Biochemist: The target is a chemosensory protein from Gryllus longicercus: MKTLVFLCLAVATVMAVEKYPDQWDNYPIDDVLKNDRILVVYIKCSLQDTPCSNKEAERLRQYLPEAIRTGCERCTDKQKELARYVIRFLREHKPQEWASIVSKYDPTGELRAKYEHFLKA

The starting minibinder is: PPNEIIIHLIFIIIIYLIAKKKLKAVEERGEPPEEKKKSKKRIRAQARLAILIQLISLYFLIQDQ

Predicted structure:
Amino acid sequence: MKTLVFLCLAVATVMAVEKYPDQWDNYPIDDVLKNDRILVVYIKCSLQDTPCSNKEAERLRQYLPEAIRTGCERCTDKQKELARYVIRFLREHKPQEWASIVSKYDPTGELRAKYEHFLKA
Amino acid sequence: PPNEIIIHLIFIIIIYLIAKKKLKAVEERGEPPEEKKKSKKRIRAQARLAILIQLISLYFLIQDQ
């Protein structure tokens, strides 16, 4: 019994999920959301298939497919709260742009239940 | 008992397969090479530590008979 518990703990150690860099935990998201010009840059970057000139928007574009596919599995708790805040803001203030993002990253609609559950946290 | 030794060997194989899968997943990310290198080093270090723990556990199991 004790031996099996230690075996499982060792496996759990390697199964631990590597989180995205914690430098994003306190990202000043209101500086983006409150400035429509900057927000449009981030939205356009998220919708394009080529690299963006804005380095922070390009970083988001690089992480976004995995984050959406996994239900933010690699996100820290603070990053999850930031993501919920942004999603709620876009659904309220930029509904057509939100619909474009959903269409790009969830074209079949298979992830809808997953991200609706994510938002209720 | 030989069954417990076999279980330890199976878990070492599982640890190796998990690490291999994680290394492949990191390589396929769209991240800068420096971030991929950091992630790969972490994954390899975690796997080495887990395998070492398994080997130590196996050593004490054999000594306890």

Structural biologist: Every structure and outcome here comes from computational prediction, not from an assay.

Biochemist: Do I14W, S39R and A50L make this a better binder?

Structural biologist: No, a worse one, by prediction. All enlarge helical side chains, but neither the start nor this variant docks convincingly, so contacts can't explain it.

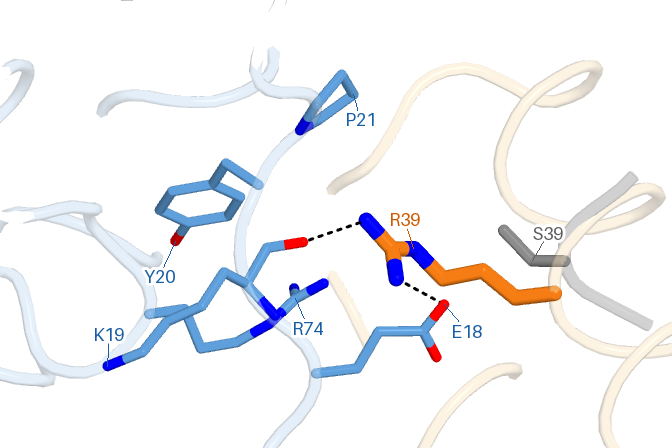
S39R near target E18 and R74, with the old side chain gray, the new one orange and target residues blue. Here and below, any dashes link polar atoms that lie close in one sampled model; the text counts only contacts that most of the models share.

Biochemist: What's the likely effect of F11V with E31R?

Structural biologist: Likely a loss in binding. The first helix gives up an aromatic ring and a loop charge reverses, but placement remains too uncertain to say why that hurts.

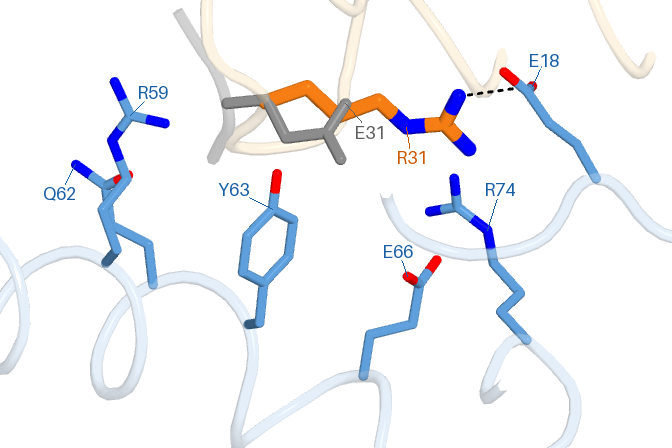
E31R with target Y63, E66 and R74.

Biochemist: How do G30P and S39I affect binding strength?

Structural biologist: Predicted strength increases, and a credible pose appears. The loop's P30 rests against target Y20, Y63 and E66, while I39, in the second helix, meets target E18. Proline may stiffen the loop, though either substitution could be responsible. This becomes the reference.

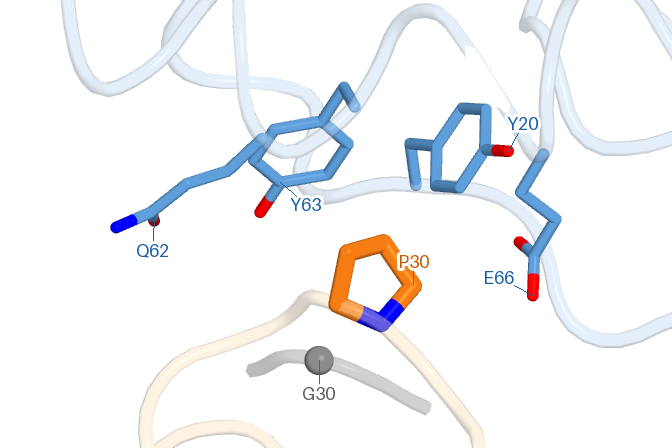
G30P with target Y20, Y63 and E66.

Biochemist: Does Q54P improve the binder?

Structural biologist: Yes, in the model, so it's kept. Glutamine hydrogen-bonded to the backbone of target F6 and touched L7 and A10; proline retains only L7. However, binder F11 gains target L4 and C8, and binder I14 gains target V11. Proline usually disrupts helices, so it may shift the fit here.

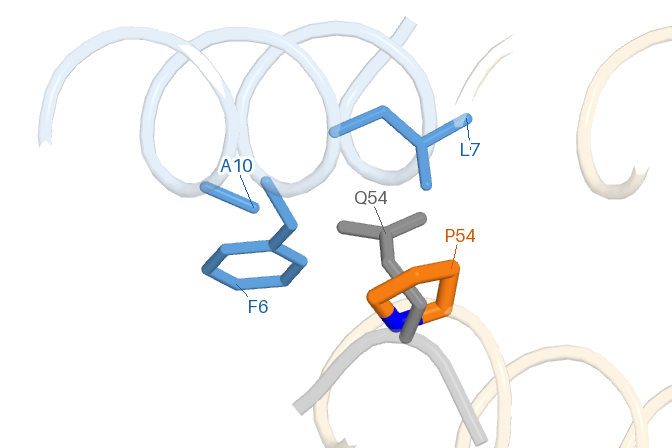
Q54P with target F6, L7 and A10.

Biochemist: What would P30F do?

Structural biologist: Likely weaken binding. Phenylalanine keeps target Y63 and reaches Q62, but loses Y20 and E66. Binder R29 also loses its hydrogen bond to the backbone of target E18. Loop shape seems to matter more than hydrophobic bulk.

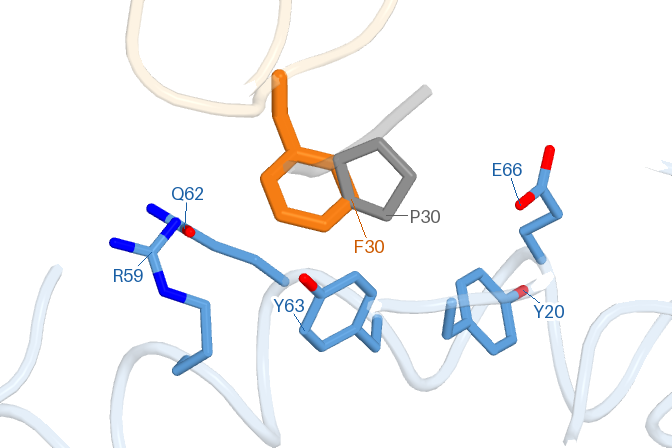
P30F with target Y20, Q62, Y63 and E66.

Biochemist: What's the impact of Y16I, P30G and P54S?

Structural biologist: Predicted binding strength drops sharply. Binder position 16 engages the target neither before nor after. G30 abandons proline's contacts and only grazes target Q62, while S54 skims target L7 and A10. The contacts gained with Q54P vanish too. A floppier loop is plausible, but isn't isolated.

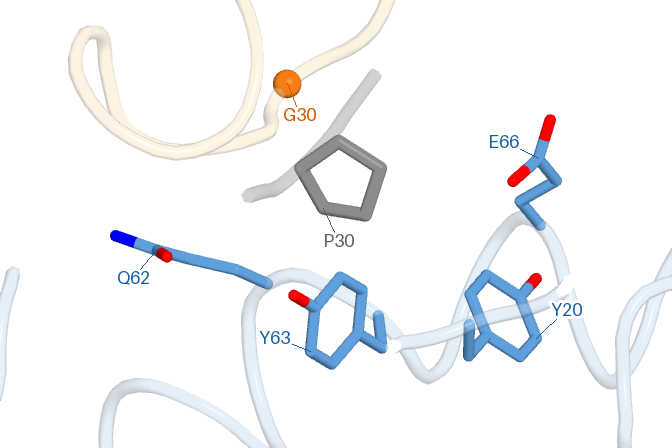
P30G with target Y20, Q62, Y63 and E66.

Biochemist: Do H8Q, F11I, I15T and P32E make a better binder?

Structural biologist: No, a much worse one is predicted, with no reliable docking. Binder H8, F11 and I15 had covered the target's hydrophobic helix from L4 to V14, while P32 brushed target R59 and Y63. Smaller or more polar side chains probably suit that helix poorly.

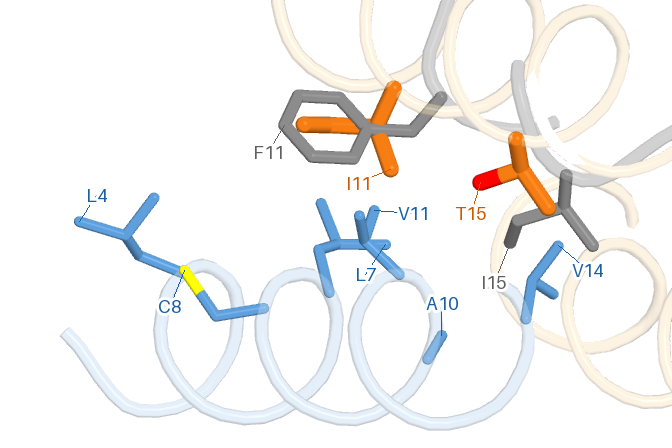
F11I and I15T with target L4, L7, V11 and V14.

Biochemist: What should we expect from I18L, A47I and P54W?

Structural biologist: Likely a gain in binding, and all are carried forward. Their own contacts hardly explain it: L18 touches target V14 and M15 more lightly than isoleucine did, I47 loses a faint contact with target V14, and W54 only skims target L7 and A10. Binder L49 and A50 now reach target T13, so removing proline may reseat their helix.

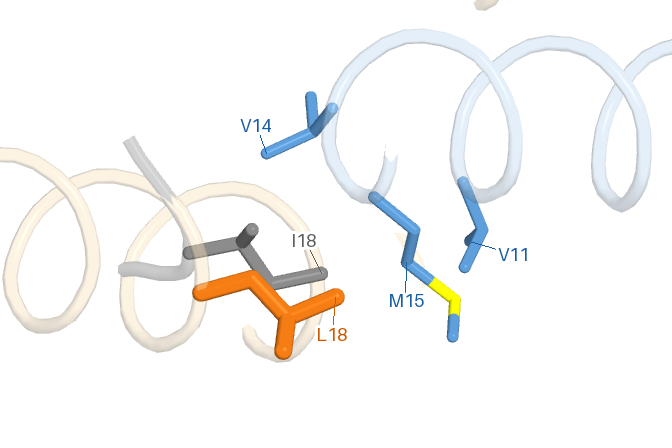
I18L with target V11, V14 and M15.

Biochemist: How does binding respond to I7L, I39M and Q46N?

Structural biologist: Its predicted strength decreases. Binder position 7 still just brushes target L7. M39 loosens the contact with target E18, and N46 trades glutamine's hydrogen bond to E18 for contact with target T13. Asparagine may be too short, though the substitutions aren't separated.

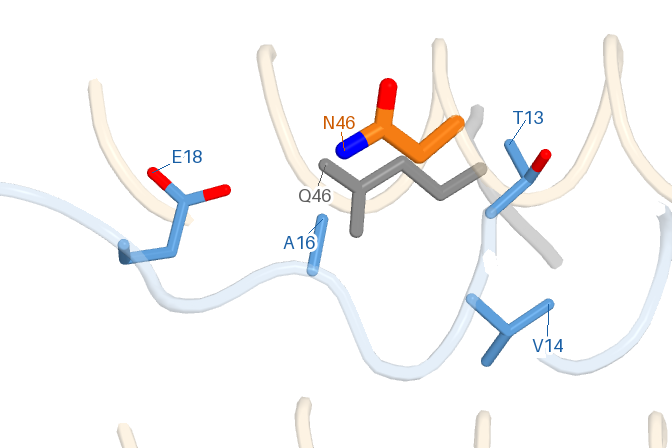
Q46N with target T13 and E18.

Biochemist: Is the binder better with K22I, R29D and A50L?

Structural biologist: No, far worse by prediction, and its placement becomes uncertain. Binder K22 had hydrogen-bonded to the backbone of target V14 and A16, and R29 to that of E18; neither replacement side chain can donate such bonds. Leucine might also crowd the spot where A50 met target A10 and T13.

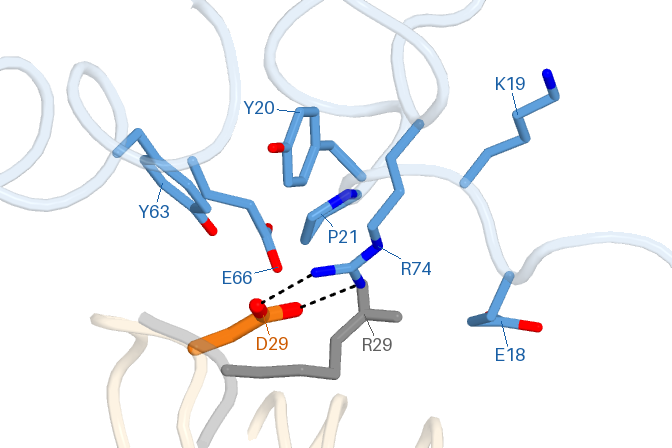
R29D with target E18 and R74.

Biochemist: What's the likely effect of H8Q, L18I, P30G and P32G?

Structural biologist: Likely a large loss. Q8 keeps target L7 but loses T3, while I18 sits more firmly against target V14 and M15. The glycines make almost no contact, and binder E31 between them leaves target Y20 and P21. Again, I suspect loop flexibility.

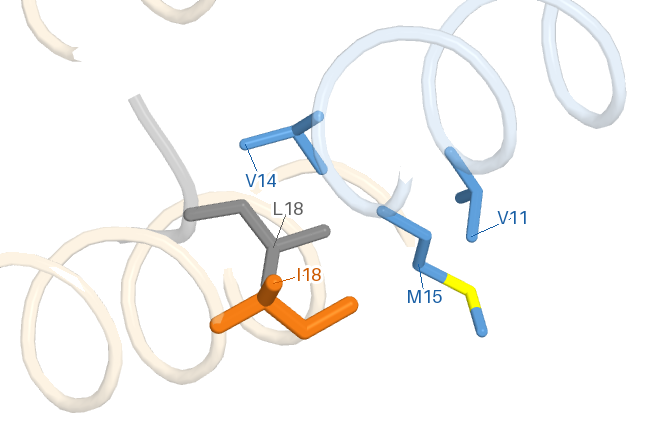
L18I with target V11, V14 and M15.

Biochemist: Describe the impact of F11Y, K21E, R29M and E31D.

Structural biologist: Predicted binding strength increases, making this the reference. Y11 keeps phenylalanine's contacts with target L7 and V11, and binder position 21 stays off the interface. M29 gives up a hydrogen bond but lies against target R74 without arginine's like charge. D31 forms a salt bridge with R74 and a hydrogen bond to target Y63. Better charge matching is a reasonable inference.

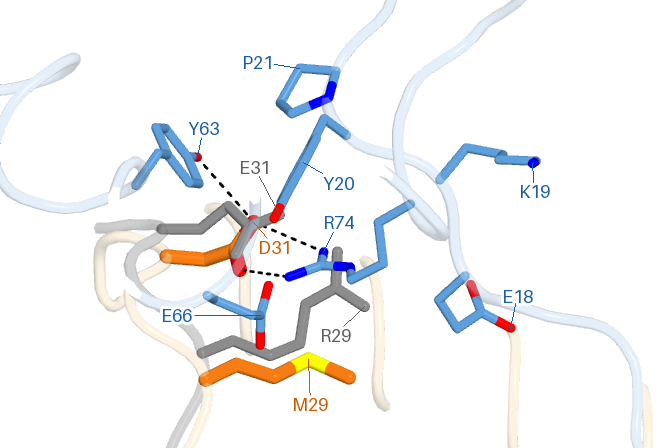
E31D and R29M with target Y63, E66 and R74.

Biochemist: Does L49A make it a better binder?

Structural biologist: No, it's predicted to be about the same, so leucine stays. Alanine only grazes target T13, where leucine sat snugly, suggesting that contact contributes little.

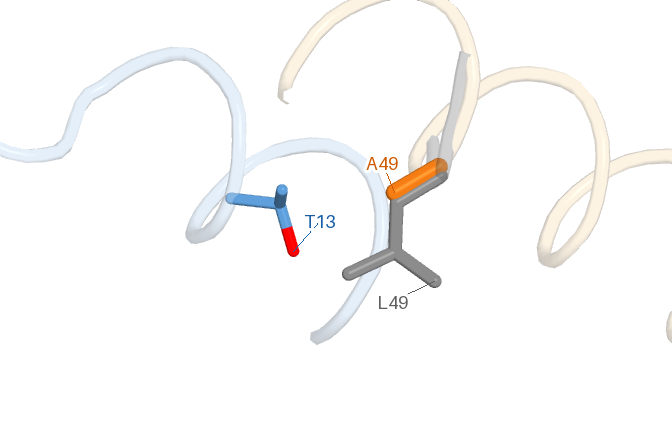
L49A with target T13.

Biochemist: What's S57V likely to do?

Structural biologist: Likely cause a large loss in binding. Valine still meets target F6, but lacks the hydroxyl that hydrogen-bonded to the backbone of target T3. Binder H8, L49 and I56 lose contacts too, so serine may anchor this end of the interface.

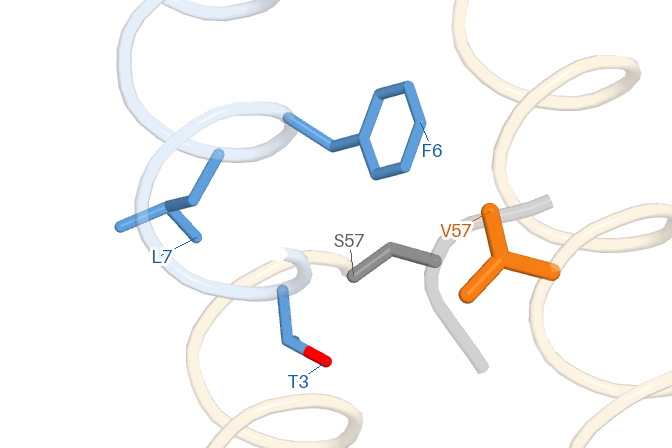
S57V with target T3 and F6.

Biochemist: How does A19E affect binding strength?

Structural biologist: It falls steeply in the prediction. Alanine lightly touched target V14; glutamate finds no lasting partner. Binder L18 loses target M15, and binder K22 loses its salt bridge with target E18. A larger, charged residue beside that hydrophobic patch probably disturbs its neighbours.

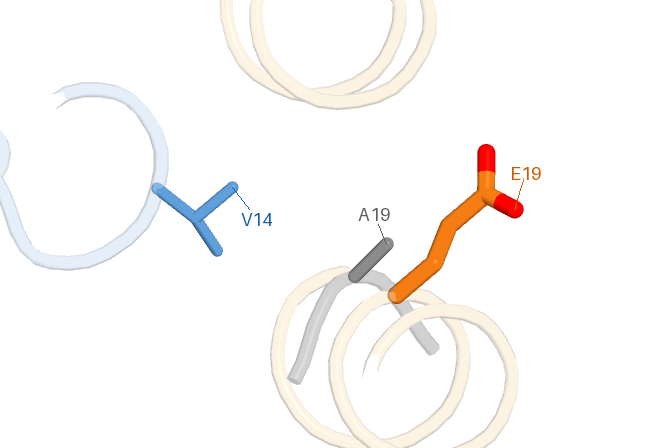
A19E with target V14.

Biochemist: Do M29R, D31E, A50V and F60Q improve things?

Structural biologist: No, the predicted binder is much worse. R29 regains its hydrogen bond but brings positive charge back beside target R74. E31 lacks aspartate's bonds to target R74 and Y63. V50 still contacts target A10, while Q60 loses phenylalanine's contact with target F6. The blame can't be apportioned.

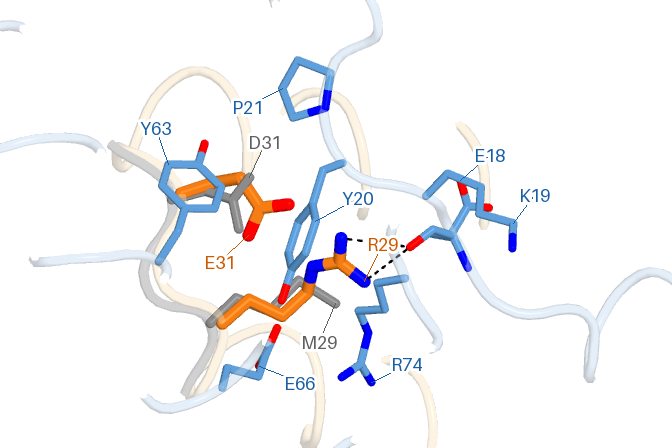
D31E and M29R with target E18, Y63 and R74.

Biochemist: What's the likely effect of I15V with I39R?

Structural biologist: Likely a large loss, with no dependable pose. Binder I15 had skimmed target A10, V11 and V14, and I39 lay against target E18. Arginine might seem suited to glutamate, but target R74 is also nearby. Neither substitution is isolated.

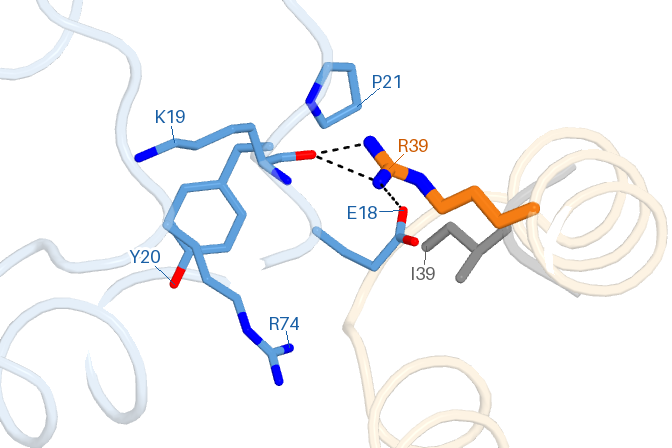
I39R with target E18 and R74.

Biochemist: And the impact of K22A?

Structural biologist: Predicted binding strength decreases. Alanine loses lysine's hydrogen bonds to the backbone of target V14 and A16, and its salt bridge with E18. Binder Q46 also lets go of E18, suggesting that lysine helps organize this polar cluster.

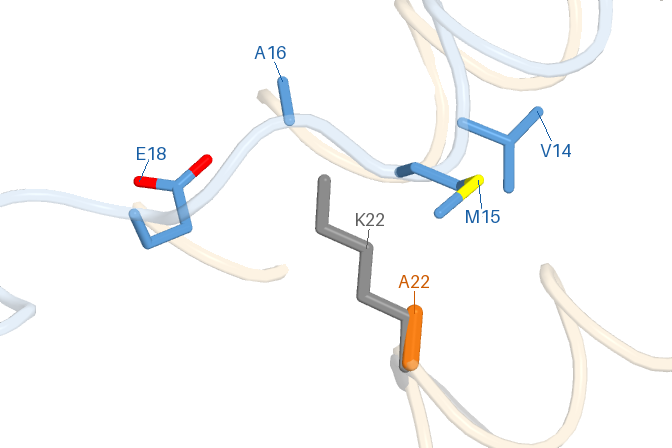
K22A with target V14, A16 and E18.

Biochemist: Which design is best overall?

Structural biologist: The reference established by F11Y, K21E, R29M and E31D, which has a confident interface and is predicted to bind far better than the start: PPNEIIIHLIYIIIIYLLAKEKLKAVEEMPDPPEEKKKIKKRIRAQIRLAILIWLISLYFLIQDQ

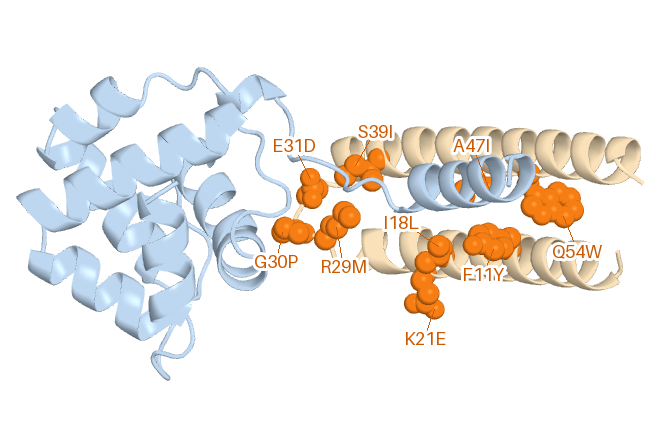
The final complex, with the target pale blue, the binder pale orange and side chains that differ from the start as orange spheres.

Biochemist: What does this target want from a binder?

Structural biologist: Along the target's hydrophobic helix, the predictions favor largely nonpolar cover: binder H8 and Y11 against target L7, L18 against M15, A50 against A10, and I53, I56 and F60 around F6. Binder position 49 tolerates alanine.

They also favor well-placed polar groups: binder S57 for the backbone of target T3, and K22, R42 and Q46 around target E18, with I39 alongside. In the loop, they favor P30 against target Y63 and E66, with neutral M29 and acidic D31 beside target R74.

The clearest things to avoid, from single substitutions, are valine at binder position 57, glutamate at 19, alanine at 22 and phenylalanine at 30. Glycine at 30, arginine at 39 and larger residues at 50 also look unfavorable, but only from combined changes.